The target was a winged helix-turn-helix transcriptional regulator from Nitrososphaerota.

Target sequence: MQSLERGRFIENDDQKNGLLNVLADDYCRQIINQIMEEKKSAVQISQQTGIPPSTVYRKIMIMSNLKLLKTSGIISQEGKKIFLYQSKIKSVNAKFECGFINMEIIPNSFTSNL

Starting antibody Fv, with its heavy chain (HC) and light chain (LC) each numbered sequentially: VH: EVKLLESGPGLVQPSQTLSLTCTVSGFSLTNFKVSWVRQPPGKGLEWIAAINQDGETGYNSALKSRLSINRDTSKSQVFLKMNSLQTEDTAIYFCTRIGLLKPKSYWGPGTMVTVSS VL: DIQMTQSPPSLSASLGDKVTITCQASQDVRKFLAWYQQKPGKAPRQLIRYASKLSLGTPSRFSGSGSGRDFSFSISNVASEDIASYYCLQALYLPTFGAGTKLEIK

The predicted pose of the binder on its target:
């Protein structure tokens, strides 16, 4: 039987609360939008959103600690390591009922690795 | 300037293996996902495979057992292999950088593959 | 995989008409839907992204709407250059195209 494709449900309340705080933050939403379909450095994100670089770094740290971002590195022509970021999440549904949040995430990945 | 260009054998026989190459320029394969889409003559578009920024692969479920997608990031090339070719695999094969969040999407011109004895 | 049911398979319009094409997804794809135009012998061109946003260079007479499972694409003031096939694509999950709609000008 052709299976129904579904998202992943979040059960942990601390993770739900962390994600809700990220989604409520306009800068976090702008950053996620920039790195959904393209890996970008914090400098690129800052340049393309107009968000100050220090703020971009701070928001990236928050989202990374919540396991919402994938981080990788490249070596520049000058031999310096440049970190690239991509969102692990593509879409979130959140439903409030009777004091509970039910939360479903669609991952931004073909596989579970990285 | 972003470009994608397909190359392939043109004519192949049934049961053989198709090998296609997509050469990209203007962007890095470490930054963007690349997809393969095919179109049989007179028919619609069919997404068949992709390889993402980390080298993870996704396949059309109906074709998955016959498909393999790989890349060489240093050569800016994406490779598609399809085993056990049948005449129904006759199509134009496109490589593309599909996006729903970017203002612009990029396609190669496509390469015709004819599967005939 | 998600099935995309696109209607109609073909339509004929006069210059200046408004035409509407629909796509229905077999399950909720949120707004992760695009519309493509393909002229004979050419690669497809994305006209609409994220259900309703115009892609770069898309004339404003093209529009898209919908979310979830039901989506519409419209061309107002149809012109001769709009002769093409049109396809929807969902990309919330593994991507799937609709079967296409061939537009002819009578």
């Amino acid at each position: 039987m052709q299976s129904l494709e579904r998202g992943r449900f979040i059960e942990n309340d601390d993770q739900k609360n962390g994600l809700l705080n990220v989604l409520a933050d306009d800068y976090c939403r702008q950053i996620i939008n920039q790195i959904m379909e393209e890996k970008k450095s914090a400098v690129q994100i800052s340049q393309q959103t107009g968000i100050p670089p220090s703020t971009v770094y701070r928001k990236i740290m928050i989202m990374s600690n919540l396991k919402l971002l994938k981080t990788s590195g490249i070596i520049s022509q000058e031999g310096k390591k440049i970190f690239l970021y991509q969102s692990k999440i593509k879409s979130v549904n959140a439903k409030f009922e009777c004091g509970f949040i039910n939360m479903e995430i669609i991952p931004n990945s073909f596989t579970s690795n990285l | 300037e972003v470009k994608l260009l397909e190359s392939g054998p043109g004519l192949v026989q049934p049961s053989q293996t198709l090998s296609l190459t997509c050469t990209v320029s203007g962007f890095s394969l470490t930054n963007f996902k690349v997809s393969w889409v095919r179109q049989p003559p007179g028919k619609g578009l069919e997404w068949i495979a992709a390889i993402n920024q980390d080298g993870e692969t996704g396949y059309n479920s109906a074709l998955k057992s016959r498909l393999s997608i790989n890349r060489d990031t240093s050569k800016s090339q994406v490779f598609l292999k399809m085993n056990s070719l049948q005449t129904e695999d006759t199509a134009i094969y496109f490589c593309t950088r599909i996006g729903l969040l970017k203002p612009k999407s990029y396609w190669g011109p496509g390469t015709m593959v004819t599967v005939s004895s | 995989d998600i099935q995309m049911t696109q209607s109609p398979p073909s339509l004929s319009a006069s210059l200046g008409d408004k035409v509407t094409i629909t796509c229905q997804a077999s399950q909720d794809v949120r707004k992760f839907l695009a519309w493509y135009q393909q002229k004979p012998g050419k690669a497809p061109r994305q006209l609409i992204r994220y259900a309703s946003k115009l892609s770069l260079g898309t004339p404003s007479r093209f529009s898209g709407s919908g979310s979830g499972r039901d989506f519409s694409f419209s061309i107002s003031n149809v012109a001769s250059e709009d002769i093409a096939s049109y396809y929807c694509l969902q990309a919330l999950y593994l991507p799937t195209f609709g079967a296409g709609t061939k537009l002819e000008i009578k």

All structures were modeled, and the effects on binding are estimates that have not been tested experimentally.

## Candidate 1: HC G99T + LC L92P

HC G99T + LC L92P was predicted to diminish binding sharply. HC G99 in CDR-H3 had only grazed target E37, while LC L92 in CDR-L3 had rested against target I106 and hydrogen-bonded through its backbone to target K90. The candidate could not be placed reliably. Proline may have distorted CDR-L3, but either replacement could have been responsible.

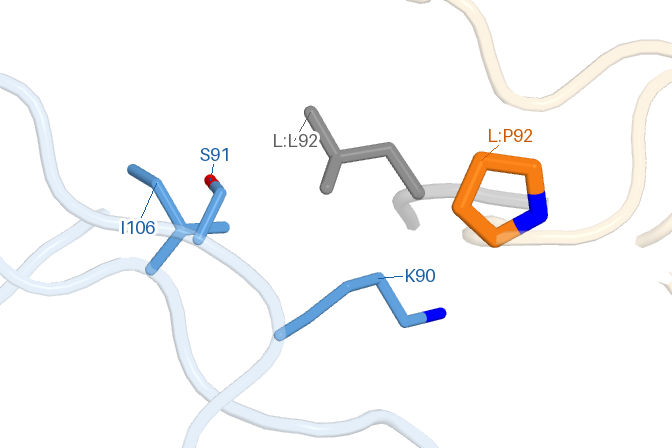
LC L92P is shown with the old side chain in gray, the new one in orange and target K90, S91 and I106 in blue. Dashes in these pictures mark polar contacts in a single prediction; some don't hold up in repeat predictions, and the text doesn't count them.

## Candidate 2: HC D54M

Computed binding went down steeply with HC D54M. This CDR-H2 aspartate had formed salt bridges with target K39 and K70. Neutral methionine can form neither, and the absence of a convincing complex suggested that this charge pairing was important.

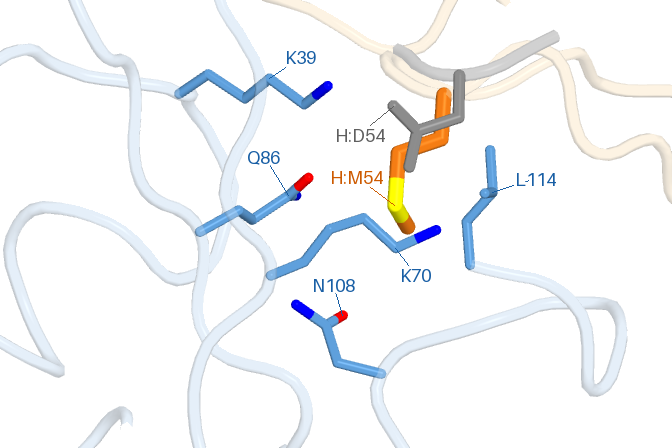
HC D54M is overlaid on the earlier design's pose, near target K39, K70 and Q86.

## Candidate 3: HC A50P

The HC A50P candidate was expected to be a weaker binder. Alanine in CDR-H2 had sat against target F110, which proline hardly reached. LC I2 and Q27 also lost packing against the target's N-terminal segment, suggesting that the rigid residue's influence extended across the interface.

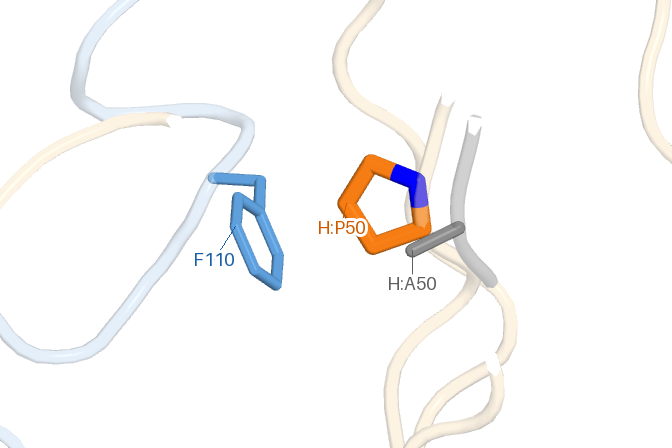
HC A50P is shown beside target F110.

## Candidate 4: HC Q53F

HC Q53F was computed to be highly unfavorable. The CDR-H2 glutamine had hydrogen-bonded to the backbone of target E37 and lain against target K39. Phenylalanine is bulkier and lacks the polar amide, which may explain why no dependable binding mode emerged.

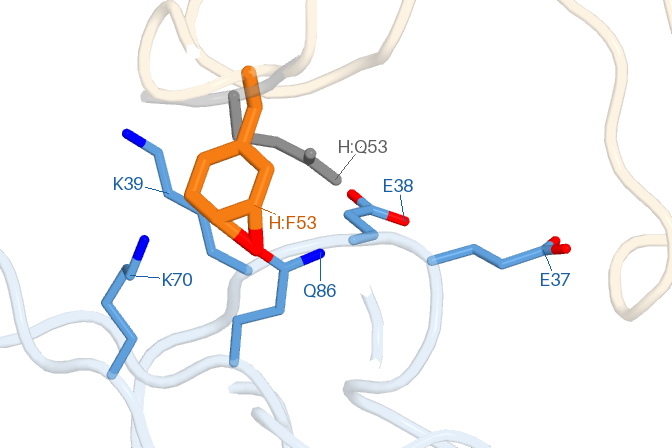
HC Q53F appears with target E37, K39 and Q86.

## Candidate 5: HC D54E + G99I

The pair HC D54E + G99I was predicted to diminish binding greatly. Glutamate preserved the charge that had paired with target K39 and K70 but lengthened its reach, while isoleucine added a branched side chain near target E37. With no trustworthy complex, strained salt bridges could not be distinguished from crowding in CDR-H3.

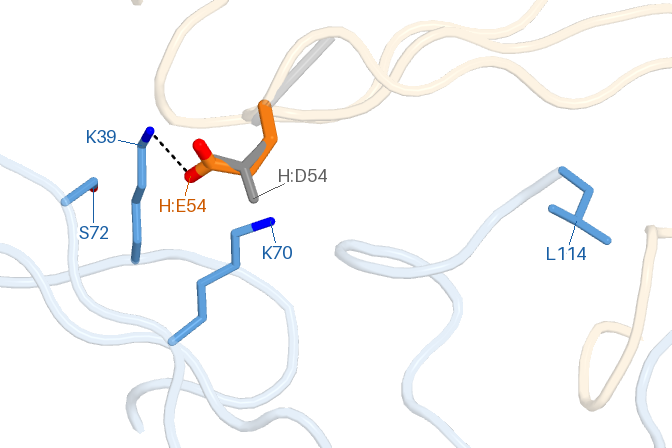
HC D54E is drawn with target K39, K70 and S72.

## Candidate 6: HC L100F

HC L100F left computed binding essentially unchanged. This CDR-H3 position kept its backbone hydrogen bond to target E37, an interaction that either side chain allowed. The ring also met target L114, and HC Q53 settled against target Q86, without evident benefit. Leucine was retained.

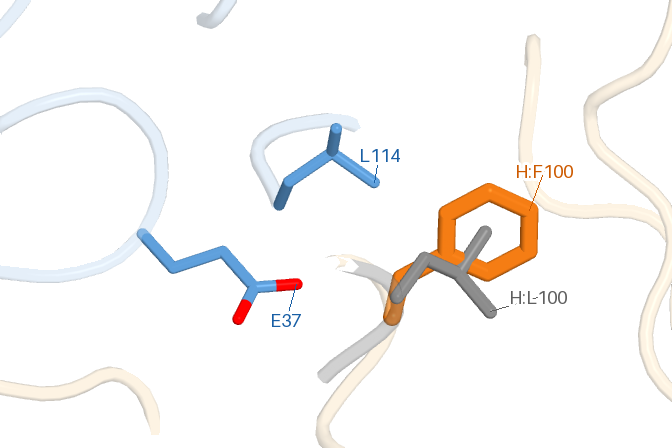
HC L100F is shown with target E37 and L114.

## Candidate 7: HC G99R + LC F32Q

A much weaker binder was expected from HC G99R + LC F32Q. Arginine introduced a long, charged side chain where glycine had skimmed target E37, and glutamine replaced the CDR-L1 ring that had leaned on target K90 and S91. Crowding or lost packing could have contributed, but the complex was too uncertain to interpret.

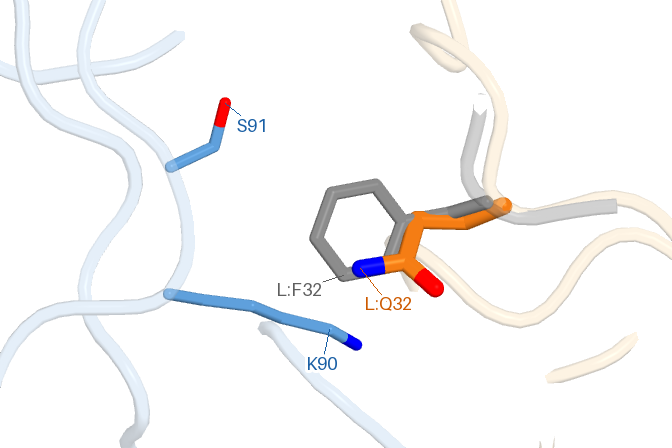
LC F32Q appears beside target K90 and S91.

## Candidate 8: HC Q53F + LC R30G

With HC Q53F + LC R30G, computed binding went far down. Glycine removed a CDR-L1 side chain that had formed a salt bridge with target E104, hydrogen-bonded to target S91 and touched target I106. No credible placement was found. Because HC Q53F alone had a similar effect, the cost of losing the arginine remained unknown.

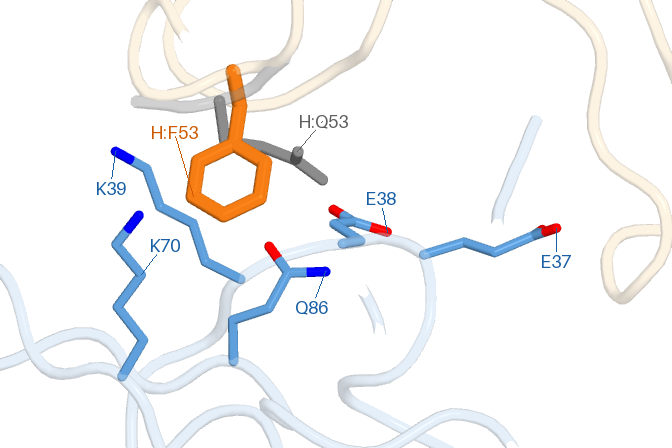
HC Q53F is drawn among target E37, E38, K39 and Q86.

## Candidate 9: HC N31Q

HC N31Q was predicted to boost binding. The CDR-H1 residue kept its hydrogen bonding to the backbone of target K39 and gained a hydrogen bond to target Q44. The extra methylene probably let the amide reach a new partner without giving up the old one. This candidate replaced the starting Fv as the working design.

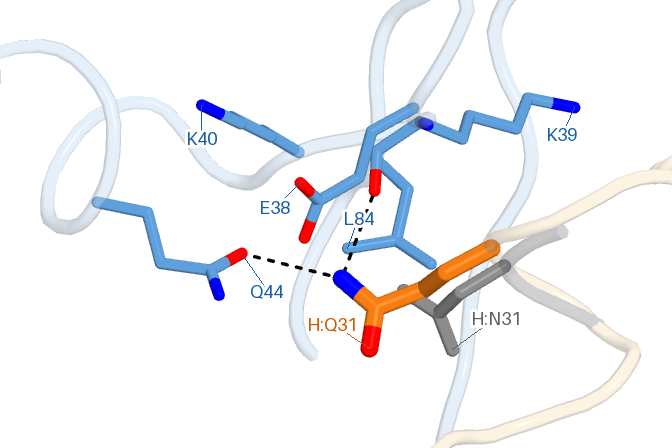
HC N31Q is shown with target K39, K40 and Q44.

## Candidate 10: HC T30N + LC P95D

Computed binding went up with HC T30N + LC P95D. In CDR-H1, asparagine fitted against target I74, which threonine had only brushed. LC position 95 in CDR-L3 made no lasting target contact before or after. Elsewhere, HC E56 gained hydrogen bonds to target S109 and the backbone of target F110, while HC Q53 lost its bond to target Q86. LC D1 lost both a hydrogen bond and a like-charge approach to target E5. The replacements' contributions could not be separated, and both entered the working design.

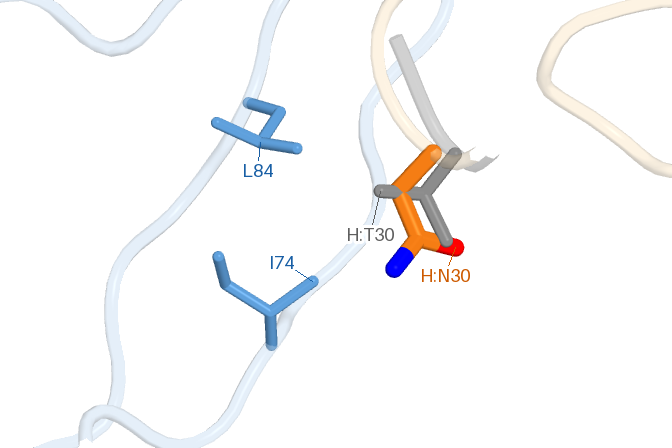
HC T30N appears with target I74 and L84.

## Candidate 11: HC Q53R + LC L92I

HC Q53R + LC L92I was computed to be strongly unfavorable. Arginine brought positive charge to a site beside target K39, and isoleucine altered the branching of the residue resting on target I106. Repulsion and poor fit were both plausible, although no reliable structure was available to support either.

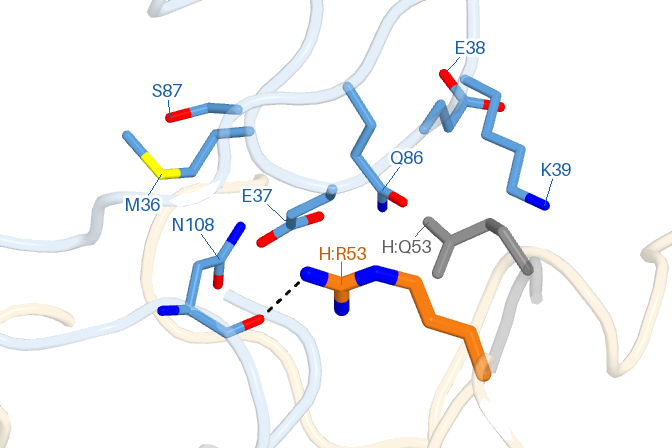
HC Q53R is drawn near target E37, K39 and Q86.

## Candidate 12: LC Y93V

LC Y93V was computed to be roughly neutral. The CDR-L3 tyrosine had lain against target R6, whereas valine made only glancing contact with target E5 and F110. HC E56 also lost its hydrogen bond to target S109. Neither that bond nor the ring appeared essential, but the working design kept tyrosine.

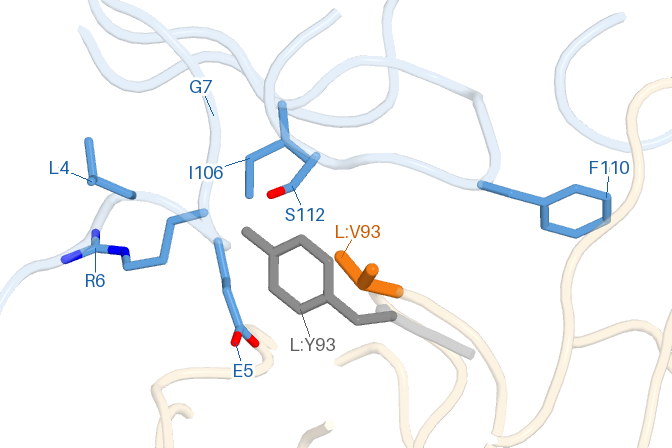
LC Y93V is shown with target E5, R6, I106 and F110.

## Candidate 13: HC I98M + G99A

The HC I98M + G99A candidate was expected to be a stronger binder. Direct contacts did not explain this, since HC position 98 still had no persistent target partner and alanine, like glycine, scarcely met target E37. However, HC K102 gained a backbone hydrogen bond to target E37, and HC Q53 gained packing and a hydrogen bond with target Q86, although HC E56 lost its bond to target S109. The pair may have subtly reshaped CDR-H3, and both replacements were carried forward.

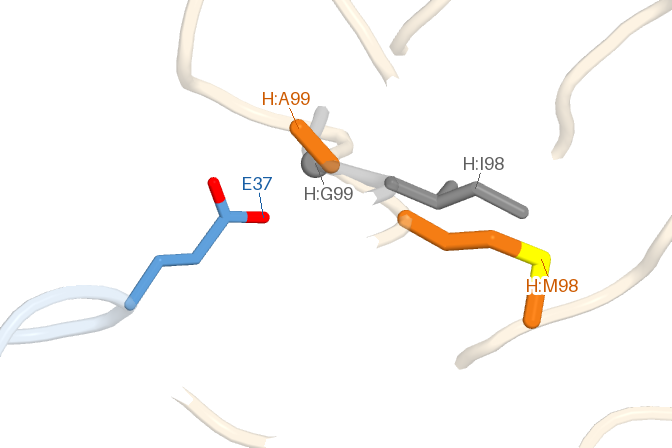
HC I98M + G99A is shown beside target E37.

## Candidate 14: HC F32I + LC L92M

Computed binding fell markedly with HC F32I + LC L92M. Isoleucine in CDR-H1 still contacted target E38. Methionine kept the backbone hydrogen bond to target K90 but leaned on that lysine instead of target I106. The antibody shifted, bringing HC F27 and R97 to target E38 while HC Q53 lost its hold on target Q86. The new contacts, even with a salt bridge among them, apparently could not replace the original fit.

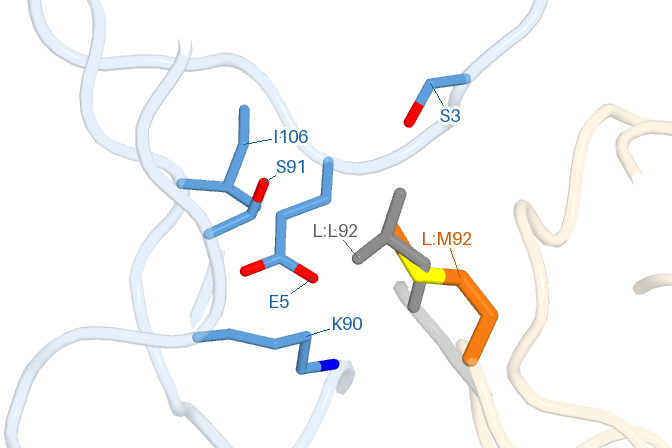
LC L92M appears with target K90, S91 and I106.

## Candidate 15: HC Q53L + A99T

HC Q53L + A99T was predicted to diminish binding severely. Leucine nestled against target E38, K39 and Q86 and made a backbone hydrogen bond to target K39, but glutamine's bonds to target E37 and Q86 disappeared. Threonine pressed closer to target E37, while HC N30 and Q31 lost contact with target I74 and Q44, respectively. The added packing seemed a poor substitute for the lost interactions, though neither replacement was tested alone.

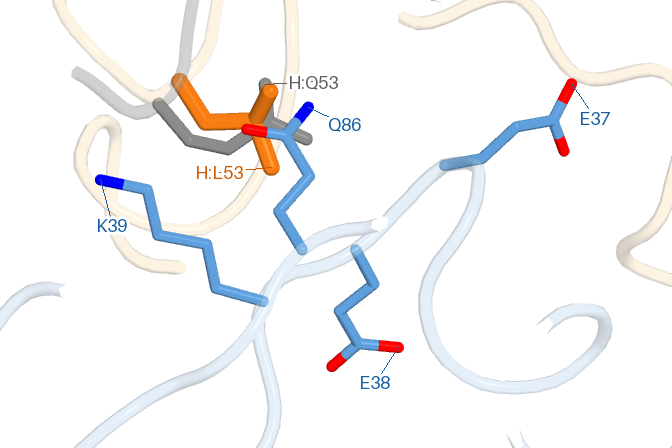
HC Q53L is drawn with target E37, E38, K39 and Q86.

## The final design and the target's preferences

Candidate 13 was the best overall. It carried HC T30N + N31Q + I98M + G99A and LC P95D, and was expected to be a much stronger binder than the starting Fv, with a confidently modeled interface.

Final sequence: VH: EVKLLESGPGLVQPSQTLSLTCTVSGFSLNQFKVSWVRQPPGKGLEWIAAINQDGETGYNSALKSRLSINRDTSKSQVFLKMNSLQTEDTAIYFCTRMALLKPKSYWGPGTMVTVSS VL: DIQMTQSPPSLSASLGDKVTITCQASQDVRKFLAWYQQKPGKAPRQLIRYASKLSLGTPSRFSGSGSGRDFSFSISNVASEDIASYYCLQALYLDTFGAGTKLEIK

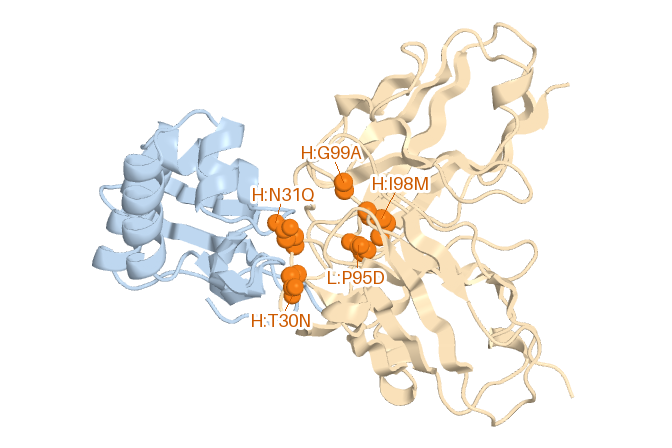
The whole final complex is shown with the target in pale blue, the binder in pale orange and the side chains that differ from the start as orange spheres.

The predictions favored polar side chains around the target's charged E37–K39 loop. The clearest cases were aspartate at HC 54 to pair with target K39 and K70, glutamine at HC 53 to bond with target E37 and Q86, and glutamine at HC 31 to link target K39 and Q44. CDR-H3 held target E37 largely through its backbone. Alanine at HC 50 was preferred to proline beside target F110, which HC K33, N52 and E56 and LC L94 also contacted.

Paired replacements gave less certain support for HC N30, HC M98 and LC D95, and for retaining LC R30, LC L92 and F32 in both chains. Every candidate with a residue larger than alanine at HC 99 fared far worse, though always alongside another replacement. HC 100 tolerated phenylalanine and LC 93 tolerated valine, without predicted gain. Overall, the predictions favored keeping HC 99 small and avoiding hydrophobic replacements at HC 53 and 54.